Fitting a nanobody to an Asp23/Gls24 family protein

The surface this nanobody covers combines a sheet of strands, bearing acidic and hydrophobic side chains, with a neighbouring loop and helical stretch. It belongs to an Asp23/Gls24 family envelope stress response protein from Candidatus Hakubella thermalkaliphila. All structures here are computed, and every binding outcome is a prediction drawn from them, not a measurement.

Target: MISIKNEYGEIRISEEAIADIASCTAMQCYGVVGLAGRTFPKGIPDFLKKSLKKGVLVSQREDDSYDLDLYVVIEYGTRLAEVARNLCEQVRYQVESMTGARVGHVEVHVQRLKMDK

Starting nanobody: EVQLAESGGGLVEPGGSLRLSCAASGRTSNIVYMGWGRQAPGKQRELVATIGRRGSTKYVDSVKGRFTISRDNAKNTVYLQMNSLKPEDTAVYYCNAFYRAGITSFAQSWGQGTQVTVSS

Co-folded model of the target and the binder:
């Protein structure tokens, strides 16, 4: 991949870009009203906290592809399966096209928000 | 809420091996990662190994190549195979689960701990 910067930041910068693109794409998808990651327990690694504040967990596989876990809040009254499918498709597309990374699995973890809340 | 039950600690000589196990119960579908932390006397607890939902693993440098974290087919149970043990591995080892607790919140659970002592 092309995210070379210096000996310390190459791979980490790539994962940050993937997380940023996935997070931004998710917030633009129909039915998504938010991302998880506001409150965290003490003592977790800074990398995990930073990633999950964006609502996205990026995991590199052995074959150098990336798995993505999205922790989203979805608006009440939307069709969950269709929202989730569209979200997975859009995130995969944007990440692959903008970074050149190979995306393996995209999983959406949903919490549904009630209409008047 | 996730409950953890762990076992497998003990006394071993340097170079020996131990296998820790931990069974999770409760709301296990919300688990993001499971892992093992350890706390040596006078030190803060540190995570030493984690395993994700699909089996991705991470280790701290001091245990790479010696410790292997795994999950079994029944899921919700994780193991830590500890080989080539050194006196500096002496600590209380705690099972850990990190999970989504609410709409915007994450939380973790720790087991009660099991003592591992490496001494000649």
């Amino acid at each position: 991949m092309i995210s070379i910067k210096n000996e310390y930041g190459e791979i980490r910068i790539s994962e940050e870009a993937i997380a940023d693109i996935a997070s931004c794409t998710a917030m633009q998808c129909y039915g998504v009203v938010g991302l998880a990651g506001r409150t965290f327990p003490k003592g977790i690694p800074d990398f995990l906290k930073k990633s999950l504040k964006k609502g996205v967990l990026v995991s590199q596989r052995e074959d150098d592809s990336y798995d993505l876990d999205l922790y989203v809040v979805i608006e009440y009254g939307t069709r969950l399966a269709e929202v989730a499918r569209n979200l997975c498709e859009q995130v995969r597309y944007q990440v692959e096209s903008m970074t050149g990374a190979r995306v393996g699995h995209v999983e959406v973890h949903v919490q549904r928000l009630k209409m008047d809340k | 809420e996730v409950q953890l039950a762990e076992s497998g600690g003990g006394l071993v000589e340097p170079g020996g091996s131990l296998r820790l196990s931990c069974a999770a119960s409760g709301r296990t579908s919300n688990i993001v990662y499971m892992g093992w932390g350890r706390q040596a006397p006078g030190k803060q607890r540190e995570l030493v190994a984690t395993i994700g939902r699909r089996g991705s693993t991470k280790y701290v440098d001091s245990v790479k190549g010696r410790f292997t974290i795994s999950r079994d087919n029944a899921k919700n149970t994780v193991y830590l195979q500890m080989n080539s043990l050194k006196p500096e591995d002496t600590a209380v080892y705690y099972c850990n689960a990190f999970y989504r607790a609410g709409i915007t919140s994450f939380a973790q659970s720790w087991g009660q701990g099991t003592q591992v002592t490496v001494s000649s």

Numbering is sequential along each chain, not an antibody scheme. Each trial mutates the template, the best nanobody so far.

Q: Would R to S at position 53 and K to L at position 58, both in CDR2, help or hurt the interaction?

A: Hurt, badly, the prediction says. Binder R53 forms a salt bridge with target E107 and rests on H109, while binder K58 only grazes target F47. The variant has no reliable pose, perhaps because serine cannot pair charges with E107.

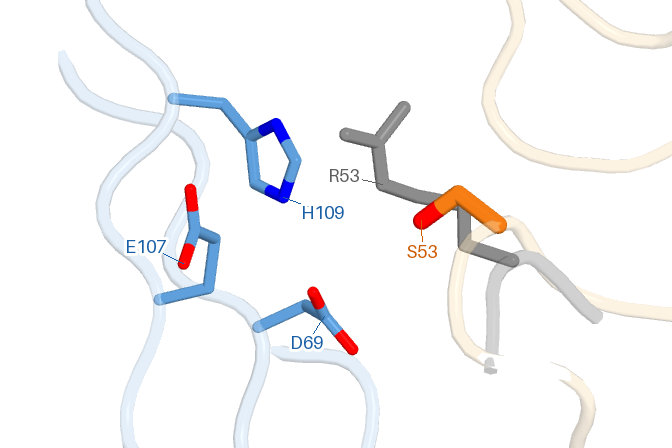
R to S at position 53 near target D69, E107 and H109, with the old side chain gray, the new orange and the target blue. The close-ups each come from a single predicted structure, whose polar contacts are dashed; the discussion ignores those that don't recur across predictions.

Q: Would R to W at position 54 in CDR2 and F to S at position 98 in CDR3 disrupt binding?

A: Yes, severe disruption is predicted, with no dependable pose. Binder R54 pairs with target D67, D69 and E107, and binder F98 lies against target P41, I44 and L52. Losing either the charge or the hydrophobic bulk could matter.

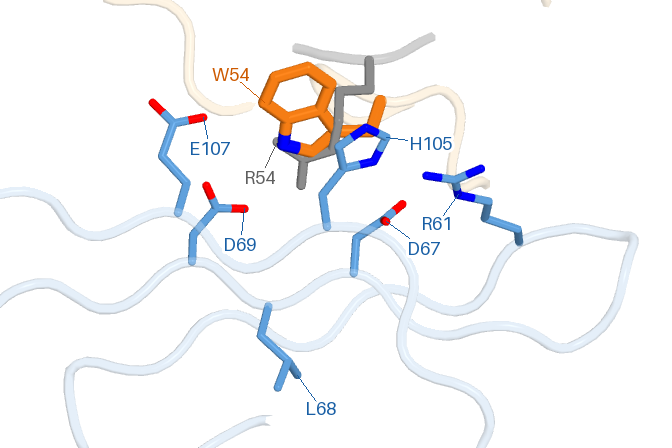
R to W at position 54 near target D67, D69 and E107.

Q: Could you say whether R to L at position 54, I to N at position 103 and A to G at position 107 are favourable?

A: No, they are predicted to be very unfavourable, and the pose is uncertain. Leucine cannot offset the target's acids, and asparagine puts a polar group where binder I103 meets hydrophobic target V73 and L113. Binder A107 has little contact to lose.

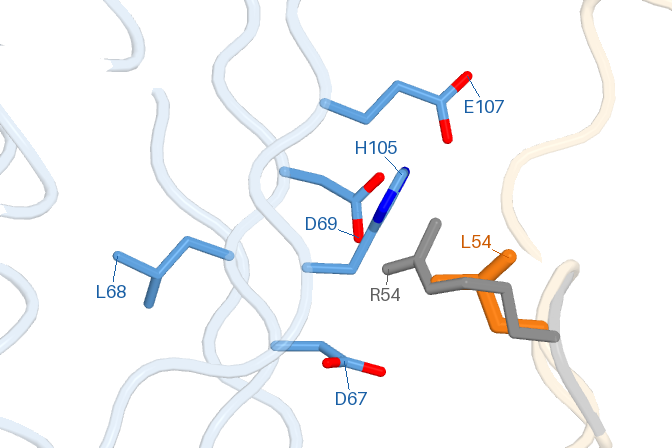
R to L at position 54, laid onto the template's pose, near target D67, D69 and E107.

Q: Would F to Y at position 98, I to F at position 103 and F to M at position 106, all in CDR3, help or hurt?

A: Hurt, greatly, in the model, which finds no convincing pose. Binder F106 nestles among target A36, G37, F40, L52 and Y71. Flexible methionine may fill that space less well than a ring, though the other mutations could be responsible.

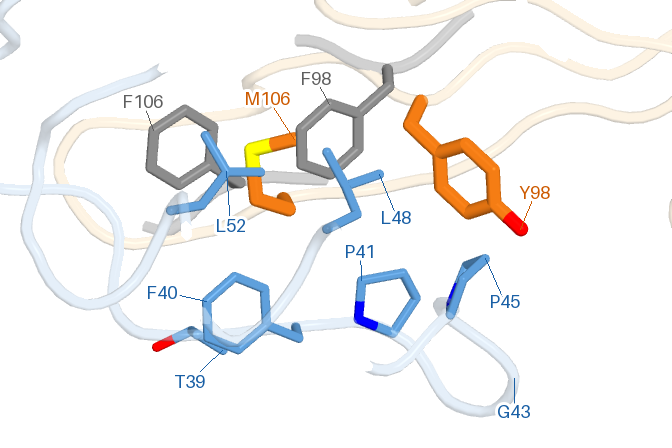
F to M at position 106 and F to Y at position 98 near target F40, P41 and L52.

Q: Would V to F at position 32 in CDR1 and S to Y at position 105 in CDR3 disrupt binding?

A: Yes, predicted binding suffers heavily and no pose is trustworthy. Binder V32 sits against target Y71, and binder S105 against target T39. Large rings may crowd these spots.

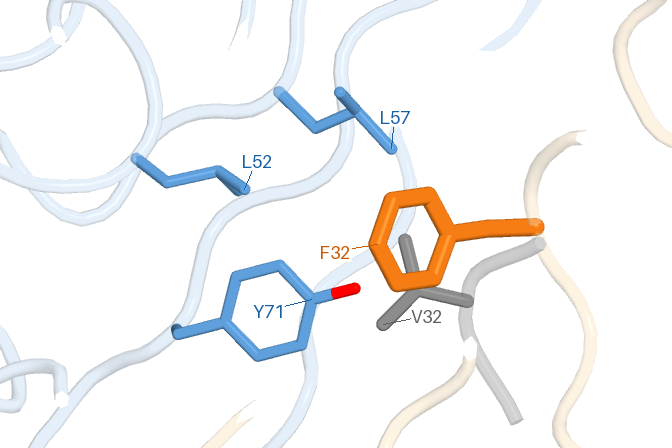
V to F at position 32 near target L52, L57 and Y71.

Q: Are R to H at position 53 and R to D at position 54 favourable?

A: No, the prediction is strongly unfavourable, without a settled pose. Both binder arginines pair with target acids. Histidine is mostly neutral, and aspartate would probably repel target D67, D69 and E107.

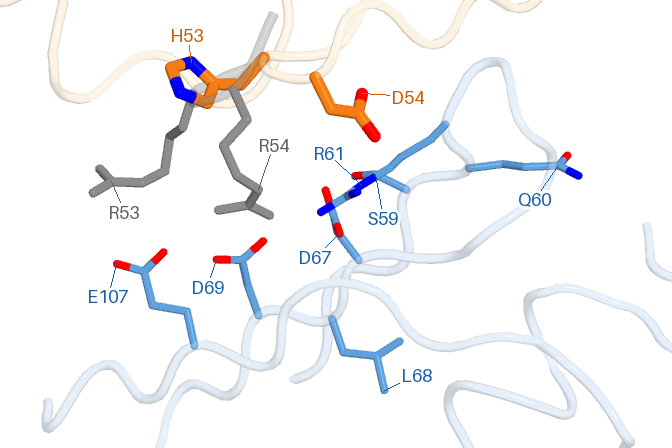
R to H at position 53 and R to D at position 54 near target D67, D69 and E107.

Q: Would S to I at position 56 and I to P at position 103 help or hurt?

A: Help, according to the prediction, and this becomes the template. Binder P103 keeps the isoleucine's contacts with target V73 and L113. Binder I56 brushes target S59, as serine did, and now R61 and D67 too. Proline may steady CDR3, but neither mutation is tested alone.

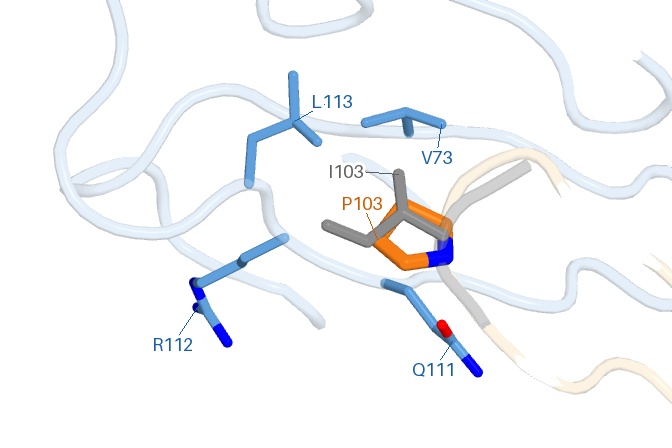
I to P at position 103 near target V73, Q111 and L113.

Q: Would V to I at position 32, K to R at position 58 and F to L at position 98 disrupt binding?

A: No, they enhance predicted binding and all enter the template. Binder K58 had no steady contact, whereas R58 forms a salt bridge with target E15, rests on F47 and hydrogen-bonds to the V58 backbone. Binder I32 stays on target Y71, and binder L98 keeps target P41 but loses I44 and L52. Binder L47 and I56 also settle against the target. Arginine's reach is a plausible, unisolated, source of the gain.

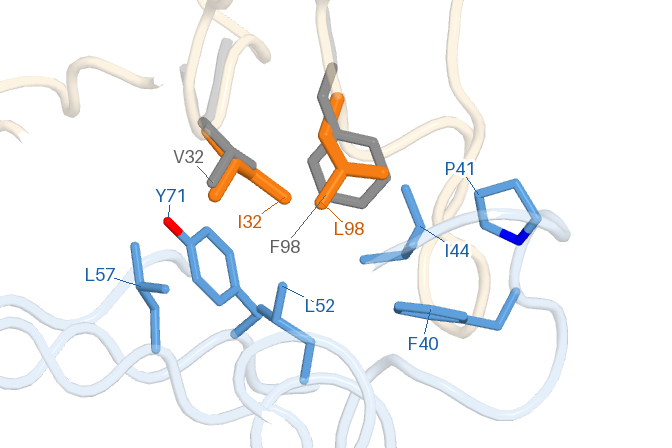
F to L at position 98 and V to I at position 32 near target P41, I44, L52 and Y71.

Q: Could you say whether R to Y at position 54 and R to I at position 58 are favourable?

A: No, they are computed to be highly unfavourable, leaving the pose unresolved. Neutral side chains cannot replace binder R54's salt bridges to the acidic strands, or binder R58's to target E15.

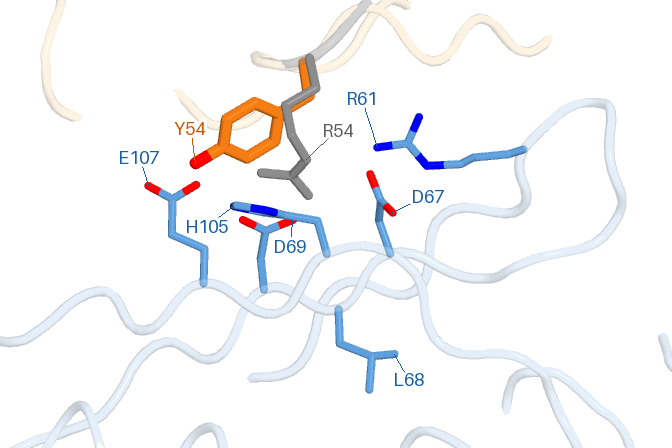
R to Y at position 54, laid onto the template's pose, near target D67, D69 and E107.

Q: Would N to S at position 30 and R to L at position 54 help or hurt?

A: Hurt, by a wide predicted margin, with no credible pose. Binder N30 only skims target Q111, so suspicion falls on losing binder R54. Its salt bridges seem to outweigh any repulsion from nearby target R61.

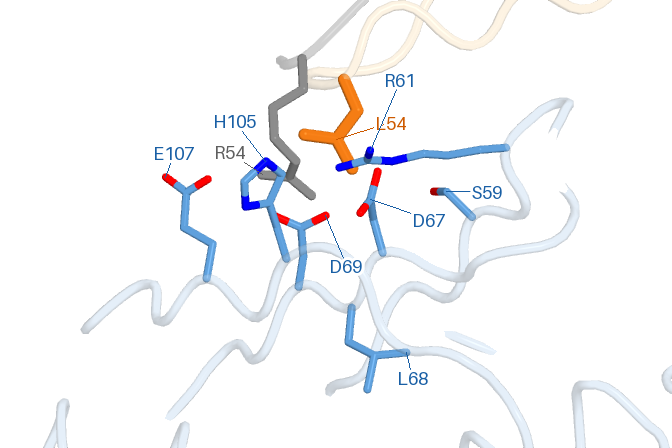
R to L at position 54 near target R61, D67, D69 and E107.

Q: Would Y to F at position 33 and I to R at position 56 disrupt binding?

A: Yes, predicted binding is weaker. Binder F33 keeps tyrosine's contact with target L48. Binder R56 trades packing on target S59, R61 and D67 for a salt bridge with E15. Meanwhile binder R58 loses target E15 and V58, and binder R54 loses its bridge to target D67, although binder R53 gains one to D69. The added arginine appears to compete with its neighbours.

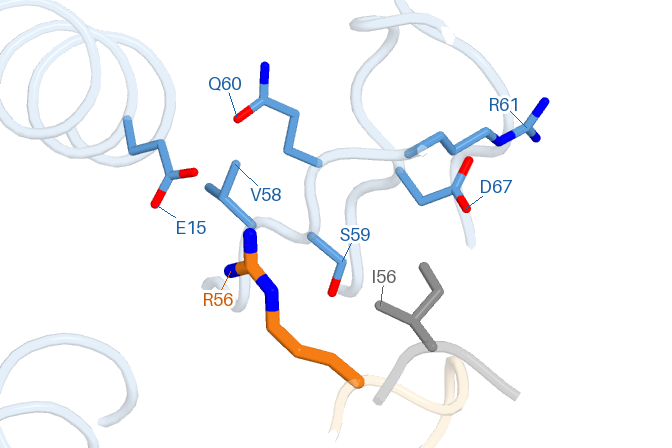
I to R at position 56 near target E15, S59, R61 and D67.

Q: Are I to V at position 32 and I to V at position 56 favourable?

A: Yes, favourable in the prediction, and both are carried forward. The restored binder V32 still meets target Y71, while binder V56 keeps target S59 and withdraws from R61 and D67. The contacts do not explain the gain.

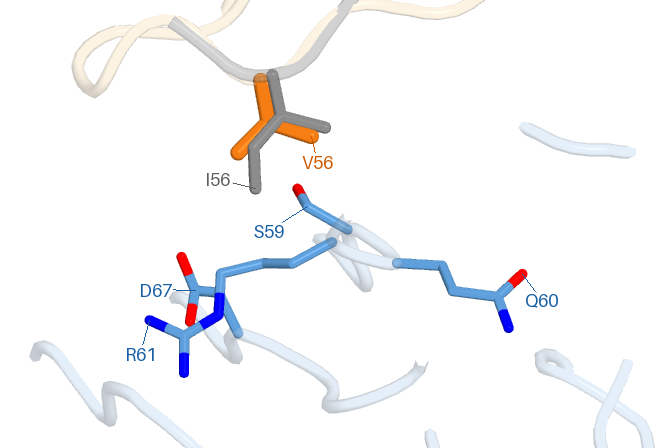
I to V at position 56 near target S59, R61 and D67.

Q: Would R to S at position 58 and G to I at position 102 help or hurt?

A: Hurt, with a large predicted loss. Binder S58 gives up the salt bridge to target E15 and scarcely reaches F47. Binder I102, like glycine, only grazes target Q111, but binder P103 shifts from target L113 to Q111 and binder S105 leaves target T39. Lost charge and a disturbed CDR3 may both contribute.

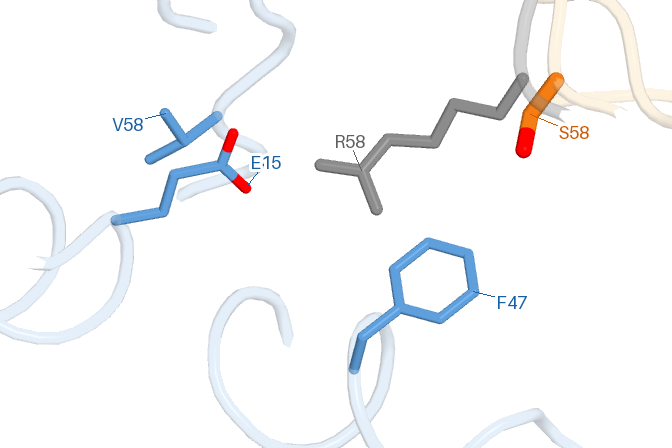
R to S at position 58 near target E15, F47 and V58.

Q: Would R to N at position 54, S to N at position 105 and F to H at position 106 disrupt binding?

A: Yes, drastically, in a prediction that yields no firm pose. Binder R54's charge disappears, binder S105 grows beside target T39, and polar histidine probably suits binder F106's hydrophobic niche poorly.

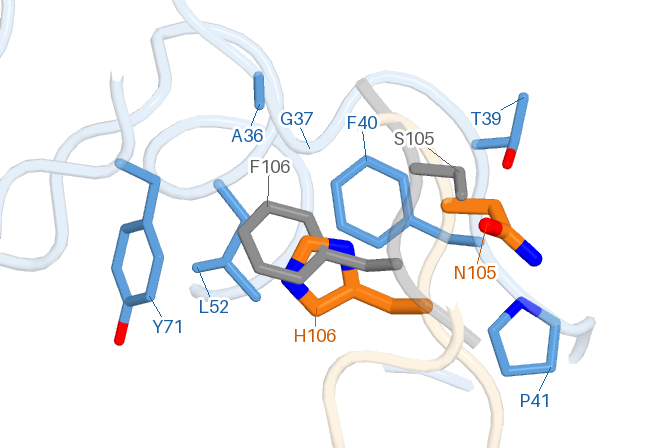
F to H at position 106 and S to N at position 105 near target T39, F40, L52 and Y71.

Q: Could you say whether P to F at position 103 and A to S at position 107 are favourable?

A: No, they are expected to be very unfavourable. Yet binder F103 keeps target L113 and adds Q111, and binder S107 brushes target P41 as alanine did. Binder R54 does approach like-charged target R61, but the contacts hardly explain so large a drop.

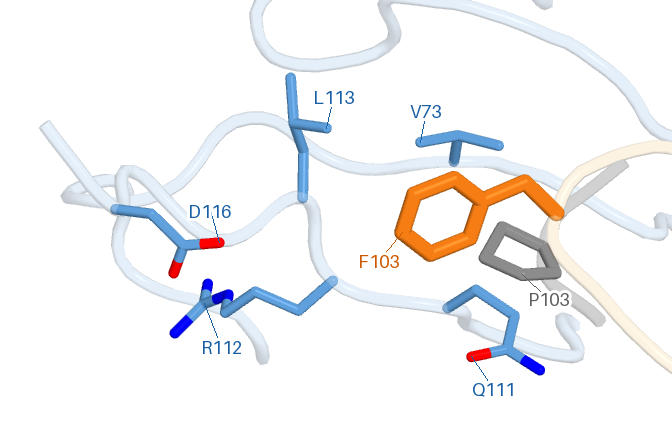
P to F at position 103 near target V73, Q111 and L113.

Q: Would R to N at position 54 and R to I at position 100 help or hurt?

A: Hurt, sharply, as modelled. Binder N54 hydrogen-bonds to target D67 in place of the salt bridges. Binder I100 keeps target Y71 but loses Q111 and arginine's hydrogen bonds to the V72 and H109 backbone. Binder P103 also leaves target L113. The lost polar contacts likely matter.

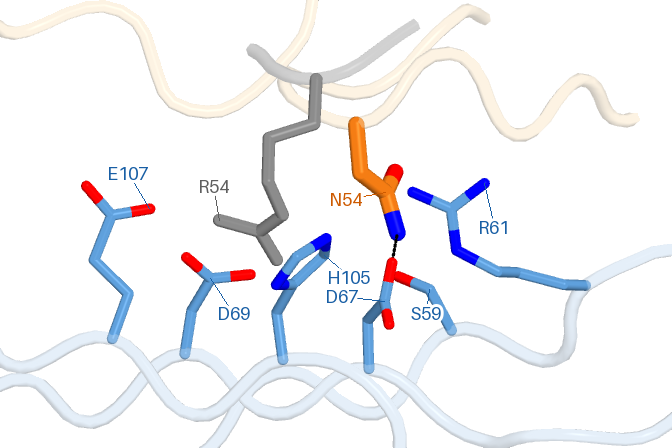
R to N at position 54 near target D67, D69 and E107.

Q: Would R to S at position 100 and P to R at position 103 disrupt binding?

A: Yes, the predicted damage is large. Binder S100 loses target Y71 and the backbone hydrogen bonds, barely reaching Q111. Binder R103 swaps target L113 for R112, where like charges probably repel. Binder T104 also loses its backbone bond to target T39.

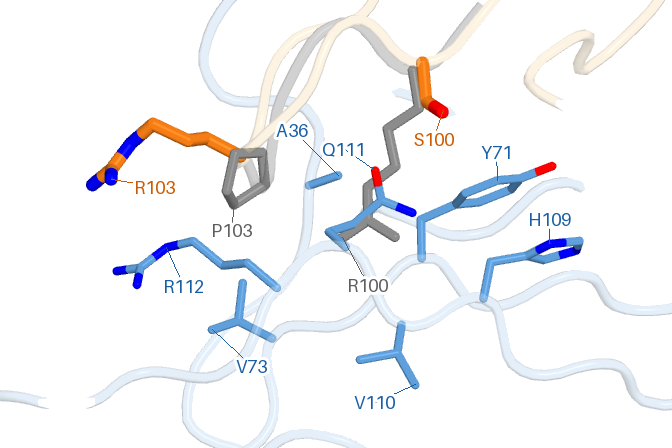
R to S at position 100 and P to R at position 103 near target Y71, H109, Q111 and R112.

The best design has a confidently modelled interface and is predicted to bind far better than the start. It carries S to V at position 56, K to R at position 58, F to L at position 98 and I to P at position 103.

Final nanobody: EVQLAESGGGLVEPGGSLRLSCAASGRTSNIVYMGWGRQAPGKQRELVATIGRRGVTRYVDSVKGRFTISRDNAKNTVYLQMNSLKPEDTAVYYCNALYRAGPTSFAQSWGQGTQVTVSS

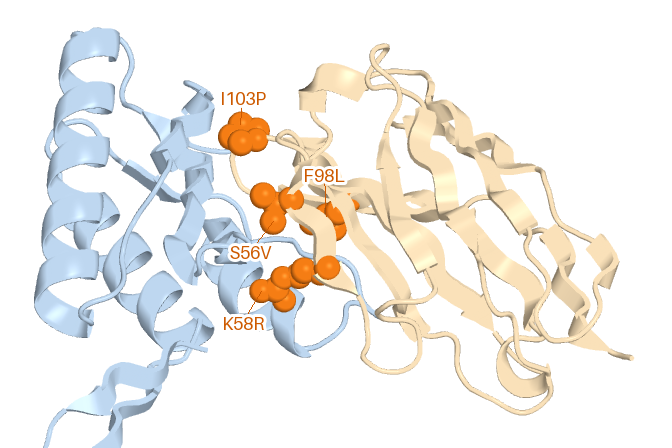
The final complex, with the target pale blue, the binder pale orange and side chains that differ from the start as orange spheres.

The predictions favour well-placed arginines on the binder: R54 against target D67, D69 and E107, R58 reaching target E15 and F47, and R100 bonding to the target's backbone at V72 and H109. They favour keeping binder T104 to F106 along the target's G37 to T39 loop, with the F106 ring between target F40, L52 and Y71. Elsewhere, modest nonpolar side chains suit the binder: valine at 32 and 56, leucine at 98 and proline at 103.

They disfavour removing those arginines, adding another at binder position 56 or 103, and placing large rings at 32, 103 or 105. Since mutations always come in groups, each single-position preference remains an inference.